# Substitutions in a minibinder against a DUF4412 domain-containing protein

The binder covers an exposed strand edge on its target, a DUF4412 domain-containing protein from Bacteroidota, together with the neighbouring loops. It is a 67-residue minibinder whose third strand pairs with that edge through backbone hydrogen bonds. All structures and binding outcomes here are computed, and none comes from measurement.

Target sequence: MKNVFIFILMLLSASTMSYSQQASLTIINKSEREMTTKVMQGTEKKSTLHKTVTIAPKGKELIYFSETGRYFTKTMAVLLSKDTLTLNDTLYSKGTPFEVIADSKRGYSNITMKFIVKESKKPILDGSFPITRKEYDEN

Starting binder sequence: MSEAERIGREIVEELKAEHADEEATYTLKITEEPLADGGTRVRVEVEISILRNGVEIDITRTVDFTE

Folding the sequences together gives this model.
């Protein structure tokens, strides 16, 4: 009986200590559009692809980072319509650069961004800048 | 001031500098968790909520250490 109690205490301590320190970005898609987001590392002029995620309408996705760096997003957001009078409506956008800290001394960043589309004749992803398809396709 | 408080204030100032042009709120939280070996794990969490064109962006920076 006492050995079982001691084992349970150690398991509880191990569970709390197993919490992982990782930098992350959570993208919450608040729109009716399917979003394909490229997380780019670096600057607009000189960047590399870190991760591509597809985020369902009203869904969310989590991206992890292993090192400190500067990032920005490029998003393709498609409104999948069954209306035979219109084809799929697609917008392309670029987010403002952000810093991610992943360092035991400076800490670990956990970032949440809500992606909201103002639906209109010219839809726009709030807090971002419209870009061309060519700009979205470039790495 | 405590080491945890010093670390937390440093993070707040770093984030303020990074987001100086934005409407933001800051929260500093310090928690302690006892460890099996008798030590204490200290967690410093700084939360910032940025309002950008009516859209909220939430950032948490977390530092853990033992004492």
């Amino acid at each position: 009986m006492k050995n079982v109690f001691i084992f349970i205490l150690m398991l509880l301590s191990a569970s709390t200590m197993s919490y992982s320190q990782q930098a992350s970005l959570t993208i919450i898609n608040k729109s009716e559009r399917e979003m394909t987001t490229k997380v780019m590392q670096g600057t607009e002029k000189k960047s590399t692809l870190h991760k591509t995620v597809t985020i369902a309408p009203k869904g969310k996705e989590l991206i992890y980072f292993s090192e400190t760096g500067r990032y920005f997003t490029k998003t393709m957001a498609v409104l999948l319509s069954k209306d035979t009078l219109t084809l799929n409506d697609t917008l392309y956008s670029k987010g403002t650069p952000f810093e991610v800290i992943a360092d035991s001394k400076r800490g670990y960043s956990n970032i949440t961004m809500k992606f909201i589309v103002k639906e209109s004749k010219k839809p726009i992803l709030d807090g971002s800048f419209p870009i061309t398809r060519k700009e979205y396709d470039e790495n | 001031m405590s080491e945890a408080e010093r670390i937390g204030r440093e993070i707040v100032e770093e984030l303020k500098a990074e987001h100086a042009d934005e409407e933001a709120t800051y929260t500093l939280k310090i928690t302690e968790e006892p460890l099996a070996d008798g030590g204490t794990r200290v967690r410093v969490e700084v939360e910032i909520s940025i309002l950008r064109n009516g859209v909220e962006i939430d950032i948490t920076r977390t530092v853990d250490f033992t004492e």

Each design is built on and compared with the baseline, the best design up to that point.

## The paired strand and its surroundings

The first design combines I11D, A36R, E56K and I59V. In the binder, helix residue Ile11 grazes target Arg106, and loop residue Ala36 has no stable contact. On strand 3, Glu56 forms a salt bridge with target Lys114, and Ile59 rests against target Ile111. The predicted effect on affinity is strongly detrimental, and no reliable bound arrangement emerges. Lys56 may repel target Lys114, and Asp11 may destabilize the helix, but neither is tested alone.

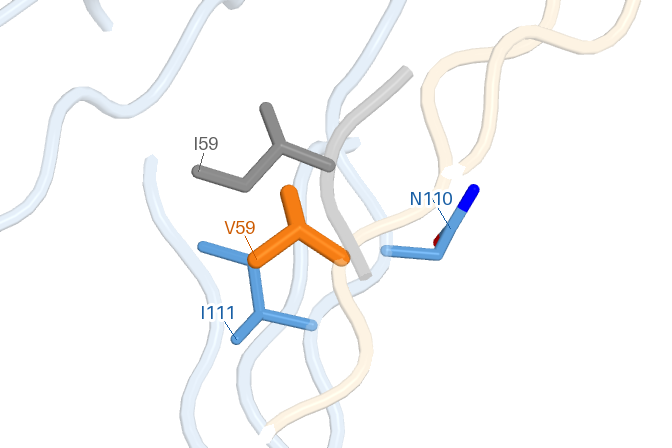
I59V is shown beside target Asn110 and Ile111, with the old side chain gray, the new one orange and target residues blue. Here and below, any dashes link polar atoms that lie close in one sampled model; the discussion ignores those that don't recur across predictions.

V55S, I57M, D58T and I59V together alter strand 3. Binder Val55 contacts target Lys114 and Asp126, Ile57 meets target Met113, Asp58 pairs with the backbone of target Thr112, and Ile59 touches target Ile111. Adding these substitutions should make binding tighter, and this design becomes the baseline. Ser55 and the unchanged Glu56 gain hydrogen bonds to the backbone of target Lys114, Met57 spans target Ile111 and Met113, and positions 58 and 59 keep their partners. Longer strand pairing and wider hydrophobic coverage may explain the gain, which belongs to the group as a whole.

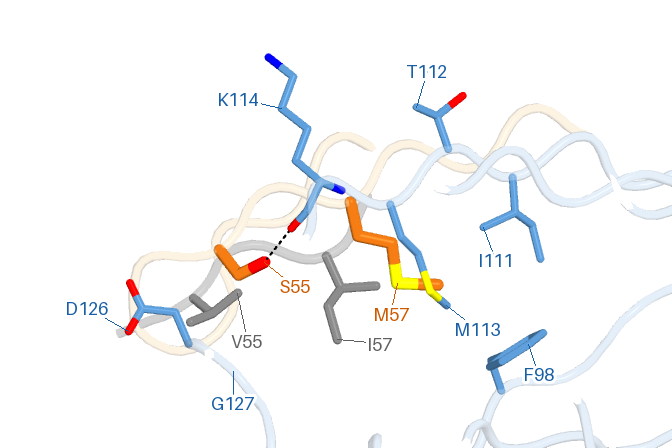
I57M and V55S are shown with target Ile111, Met113, Lys114 and Asp126.

V59M replaces the strand 3 valine lying against target Ile111. The change is predicted to decrease affinity, so valine stays. Met59 still meets that isoleucine, but packing is lost between binder Arg41 and target Met17, and between binder Glu56 and target Lys114. A beta-branched residue may support the strand better.

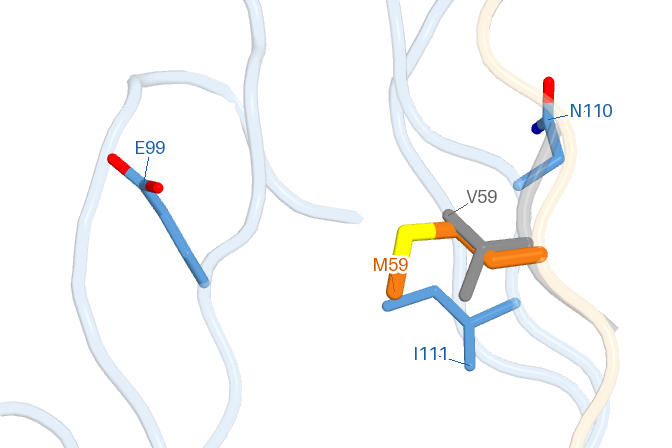
V59M is shown with target Glu99, Asn110 and Ile111.

S49D changes a strand 2 serine with no persistent target contact. Predicted recognition of the target is about the same, and the baseline stands. Asp49 also finds no partner, which probably explains why its charge is tolerated.

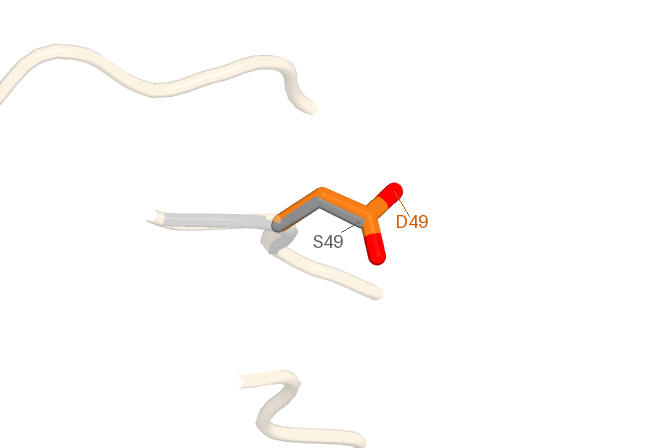
S49D is shown with the old binder overlaid on the new pose and no target residue near enough to draw.

## The helix and adjoining loop

E14Q alters the helix glutamate that forms a salt bridge with target Arg106. The computed effect on affinity is detrimental, and Glu14 is kept. Gln14 makes no lasting contact, and binder Arg61 loses its hydrogen bond to the backbone of target Arg106. The negative charge may hold this target loop in position for both interactions.

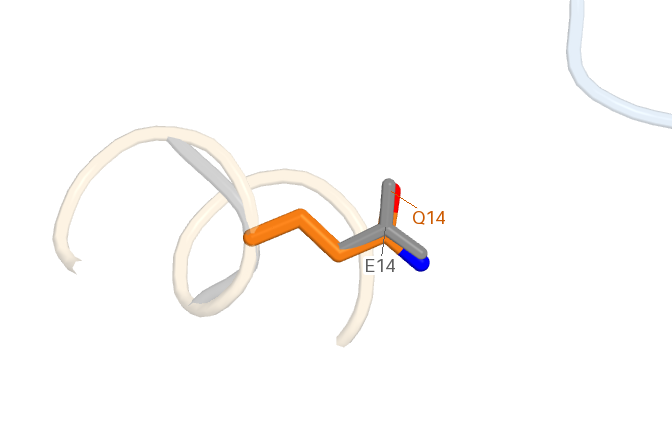
E14Q is shown with the old binder overlaid on the new pose and no target residue within drawing range.

E22Y replaces a loop glutamate that has no regular partner on the target. Adding it should tighten binding, and it enters the baseline. Tyr22 only brushes target Thr96. The ring may cover some surface at the rim, but so light a contact does not fully explain the gain.

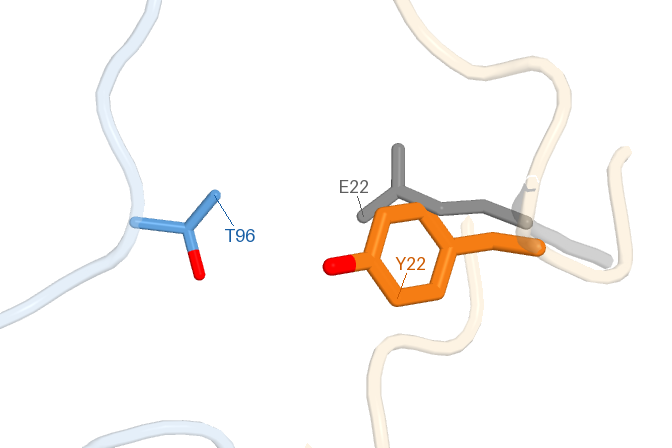
E22Y is shown with target Thr96.

## Side chains along the binder's sheet

R41Y and R52W on strand 2 are combined with M57L and D64N on strand 3. In this baseline, binder Arg41 has no stable contact, Arg52 skims target Thr96 and Gly127, Met57 lies across target Phe98, Ile111 and Met113, and Asp64 hydrogen-bonds to target Gln21. The changes greatly decrease predicted affinity and are discarded. Leu57 retains only target Met113, Asn64 loses the hydrogen bond, and Tyr41 and Trp52 make only glancing contacts. Reduced hydrophobic coverage is a plausible cause, although the four effects cannot be separated.

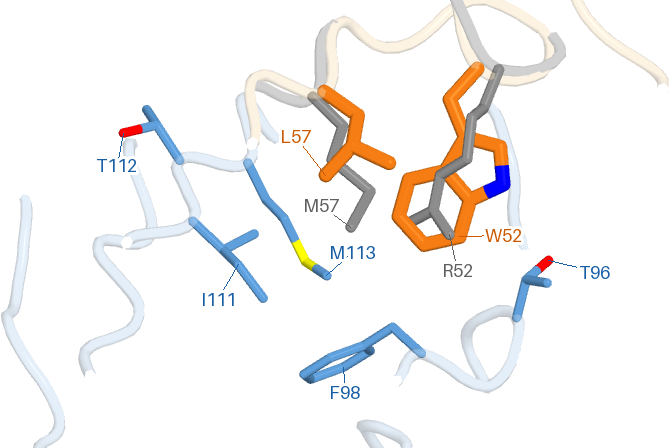
M57L and R52W are shown with target Thr96, Phe98, Ile111 and Met113.

R61V replaces the strand 3 arginine that lies against target Ile101 and Gly107 and hydrogen-bonds to the backbone of target Arg106, close to that residue's positive charge. Modelled recognition is far poorer, and the baseline is unchanged. Val61 keeps the packing but cannot form the side-chain hydrogen bond, which appears to matter more than relief of charge repulsion. New bonds from binder Arg43 and Arg52 to the target backbone do not compensate.

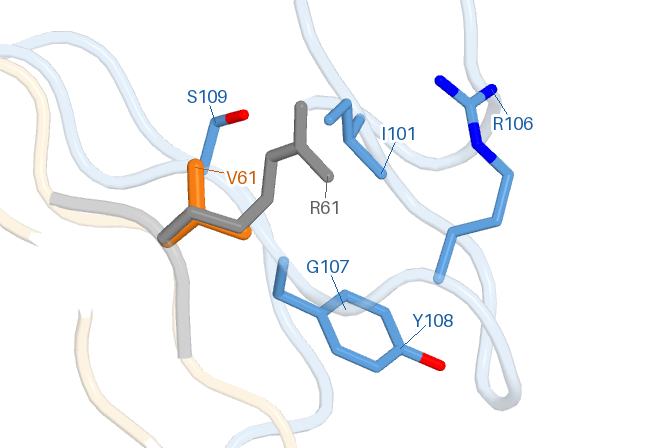
R61V is shown with target Ile101, Arg106 and Gly107.

R61L puts a longer aliphatic residue in place of the same arginine, beside target Ile101, Arg106 and Gly107. The expected effect on affinity is strongly detrimental, so Arg61 stays. Leu61 contacts target Ile101, Gly107 and additionally Tyr108, but the bond to target Arg106 is gone. Binder Glu18 also loses its bond to target Glu99, and Val63 its packing against target Gly107. Extra nonpolar contact seems unable to replace the polar anchor.

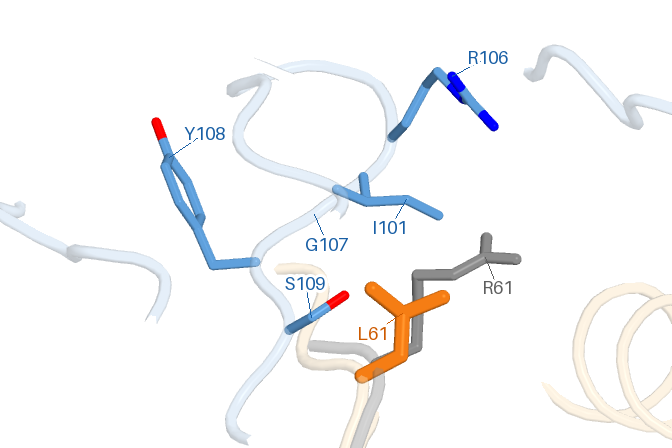
R61L is shown with target Ile101, Arg106, Gly107 and Tyr108, the old binder overlaid on the new pose.

M57V shortens the strand 3 side chain covering target Phe98, Ile111 and Met113. Adding it should weaken binding, and it is not retained. Val57 reaches only target Met113, and binder Ser55 loses contact with target Asp126. Valine suits strands but is probably too short to span this hydrophobic patch.

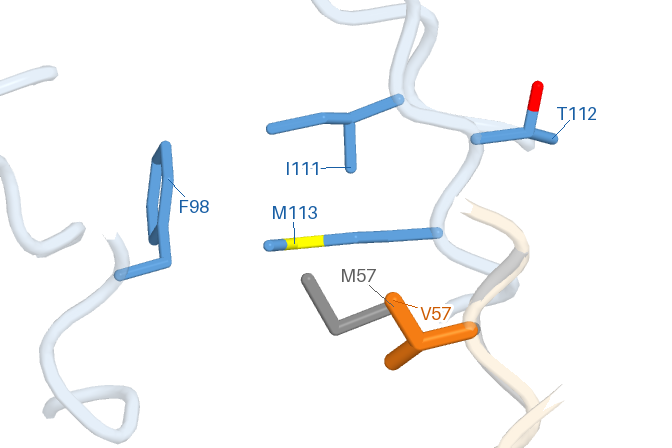
M57V is shown with target Phe98, Ile111 and Met113.

N53S, E56I, V63W and D64L are introduced together. Binder loop residue Asn53 lightly touches target Asp126 and Gly127. On strand 3, Glu56 holds target Lys114 by backbone pairing, packing and a salt bridge, Val63 sits against target Gly107, and Asp64 bonds to target Gln21. The set sharply decreases predicted affinity and is dropped. The binder cannot be placed with confidence, so its new contacts are unknown. Crowding by tryptophan and the loss of polar partners are both possible causes.

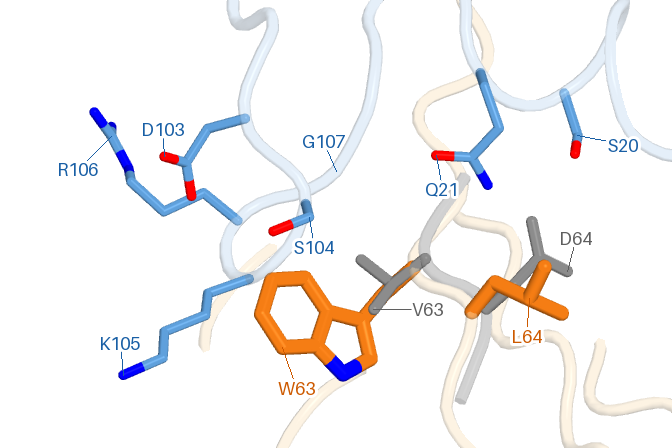
V63W and D64L are overlaid on the earlier design's pose, near target Ser20, Gln21, Arg106 and Gly107.

R61F exchanges the arginine at target Ile101, Arg106 and Gly107 for an aromatic residue. Predicted recognition is far poorer, and the baseline holds. No dependable complex results. Like valine and leucine, phenylalanine lacks a side-chain hydrogen-bond donor, and its rigid ring may also fit the target loop badly.

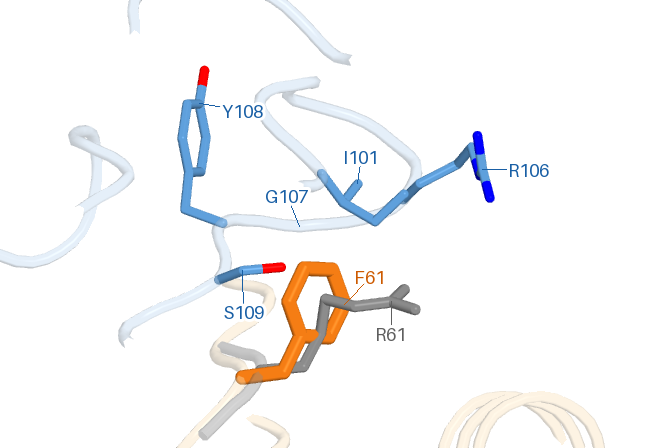
R61F is overlaid on the earlier design's pose, near target Ile101, Arg106 and Gly107.

M57Y places a ring where binder methionine contacts target Phe98, Ile111 and Met113. The modelled effect on affinity is detrimental, and Met57 remains. Tyr57 meets target Ile111 and Met113 but, like leucine and valine, misses Phe98. This suggests that flexible reach matters more here than bulk.

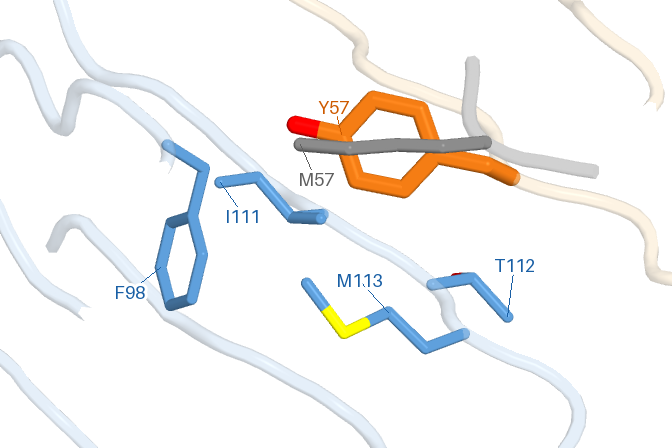
M57Y is shown with target Phe98, Ile111 and Met113.

## The flanks of the strand pair

R52K changes the strand 2 arginine that grazes target Thr96 and Gly127. Adding it should leave binding about the same, and it is not carried forward. Lys52 hydrogen-bonds to target Thr96, while binder Glu18 comes near the like charge of target Glu99. An exposed hydrogen bond competes with water and may be worth little.

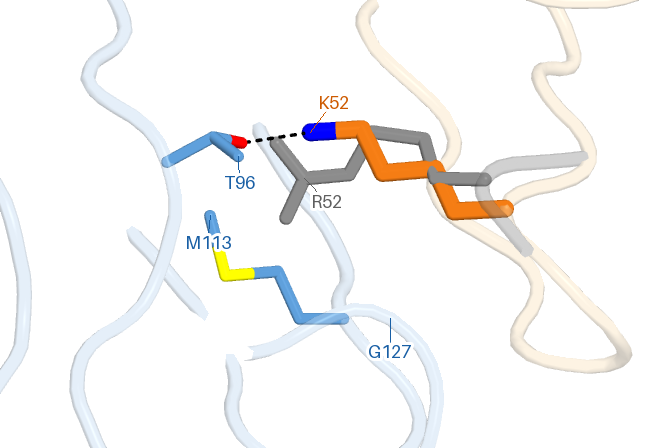
R52K is shown with target Thr96, Met113 and Gly127.

V63A trims the strand 3 valine resting on target Gly107. The change decreases computed affinity, so valine is kept. Ala63 makes only faint contact with target Arg106 and Gly107. Alanine probably underfills the space over the glycine, and it also favors strand structure less.

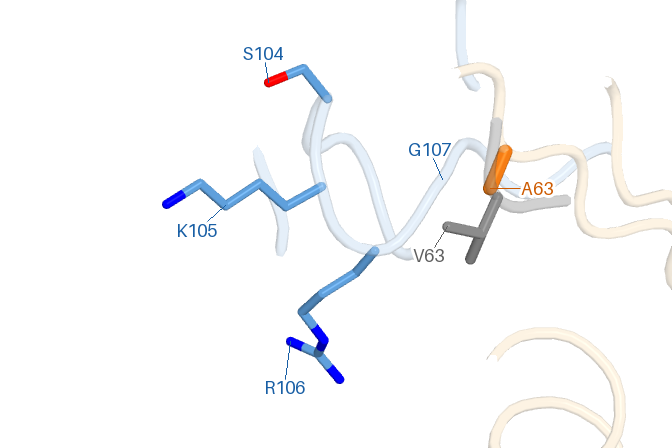
V63A is shown with target Ser104, Lys105, Arg106 and Gly107.

R52I puts a branched hydrophobic residue in place of the strand 2 arginine that skims target Thr96 and Gly127. Predicted recognition is better, and this design becomes the baseline. Ile52 settles against target Thr96 and Phe129, binder Tyr22 now rests on target Thr96, and binder Asn53 pairs with the backbone of target Gly127. A compact nonpolar cluster appears to outweigh the lost packing of binder Glu56 against target Lys114 and the approach of binder Glu18 to target Glu99.

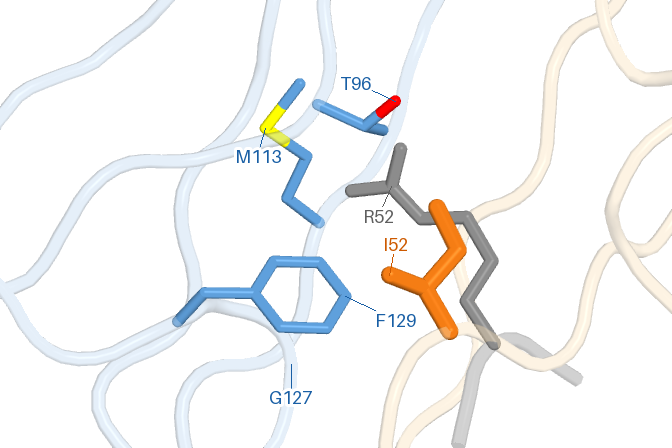
R52I is shown with target Thr96, Met113, Gly127 and Phe129.

R43K alters a strand 2 arginine in marginal contact with target Ser20. Essentially no effect on affinity is expected, and the baseline stands. Lys43 has no stable contact, while binder Asp64 regains a hydrogen bond to target Gln21. Position 43 seems too peripheral for this conservative exchange to matter.

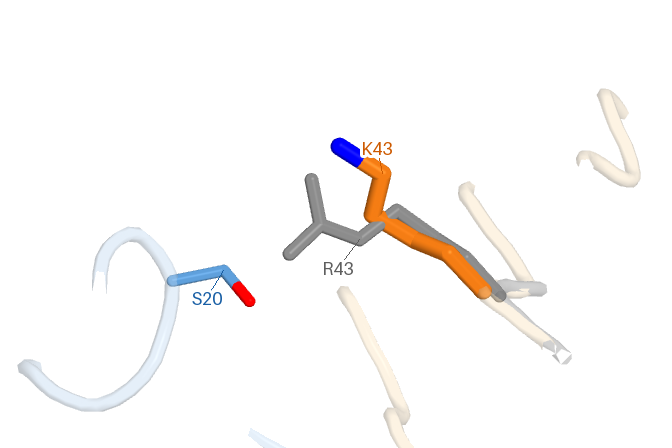
R43K is shown with target Ser20.

## The interface as a whole

The best design carries E22Y, R52I, V55S, I57M, D58T and I59V. It is predicted to bind far better than the starting binder, and its interface is modelled with confidence.

Final binder sequence: MSEAERIGREIVEELKAEHADYEATYTLKITEEPLADGGTRVRVEVEISILINGSEMTVTRTVDFTE

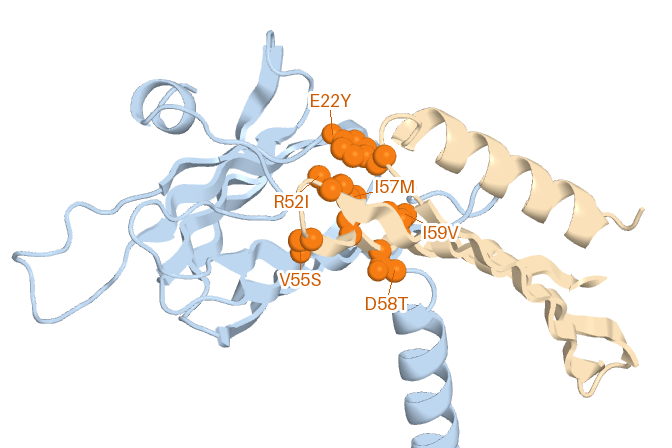
The final complex is shown with the target pale blue, the binder pale orange and side chains that differ from the start as orange spheres.

The predictions favor a binder strand whose positions 56, 58, 60 and 62 pair with the backbone of target Lys114, Thr112, Asn110 and Tyr108, with Ser55 adding a hydrogen bond. Along it, they favor flexible methionine at 57 over target Phe98, Ile111 and Met113, and valines at 59 and 63. The target's Arg106 loop is best served by arginine at binder position 61 and an acidic residue at 14. Target Thr96 and Phe129 suit a branched hydrophobic residue at binder position 52 beside an aromatic one at 22.

Binder positions 43 and 49 tolerate the substitutions tried. The predictions argue most strongly against nonpolar replacements for binder Arg61, and also against neutralizing position 14, using a short or aromatic residue at 57, placing methionine at 59 or shrinking the side chain at 63.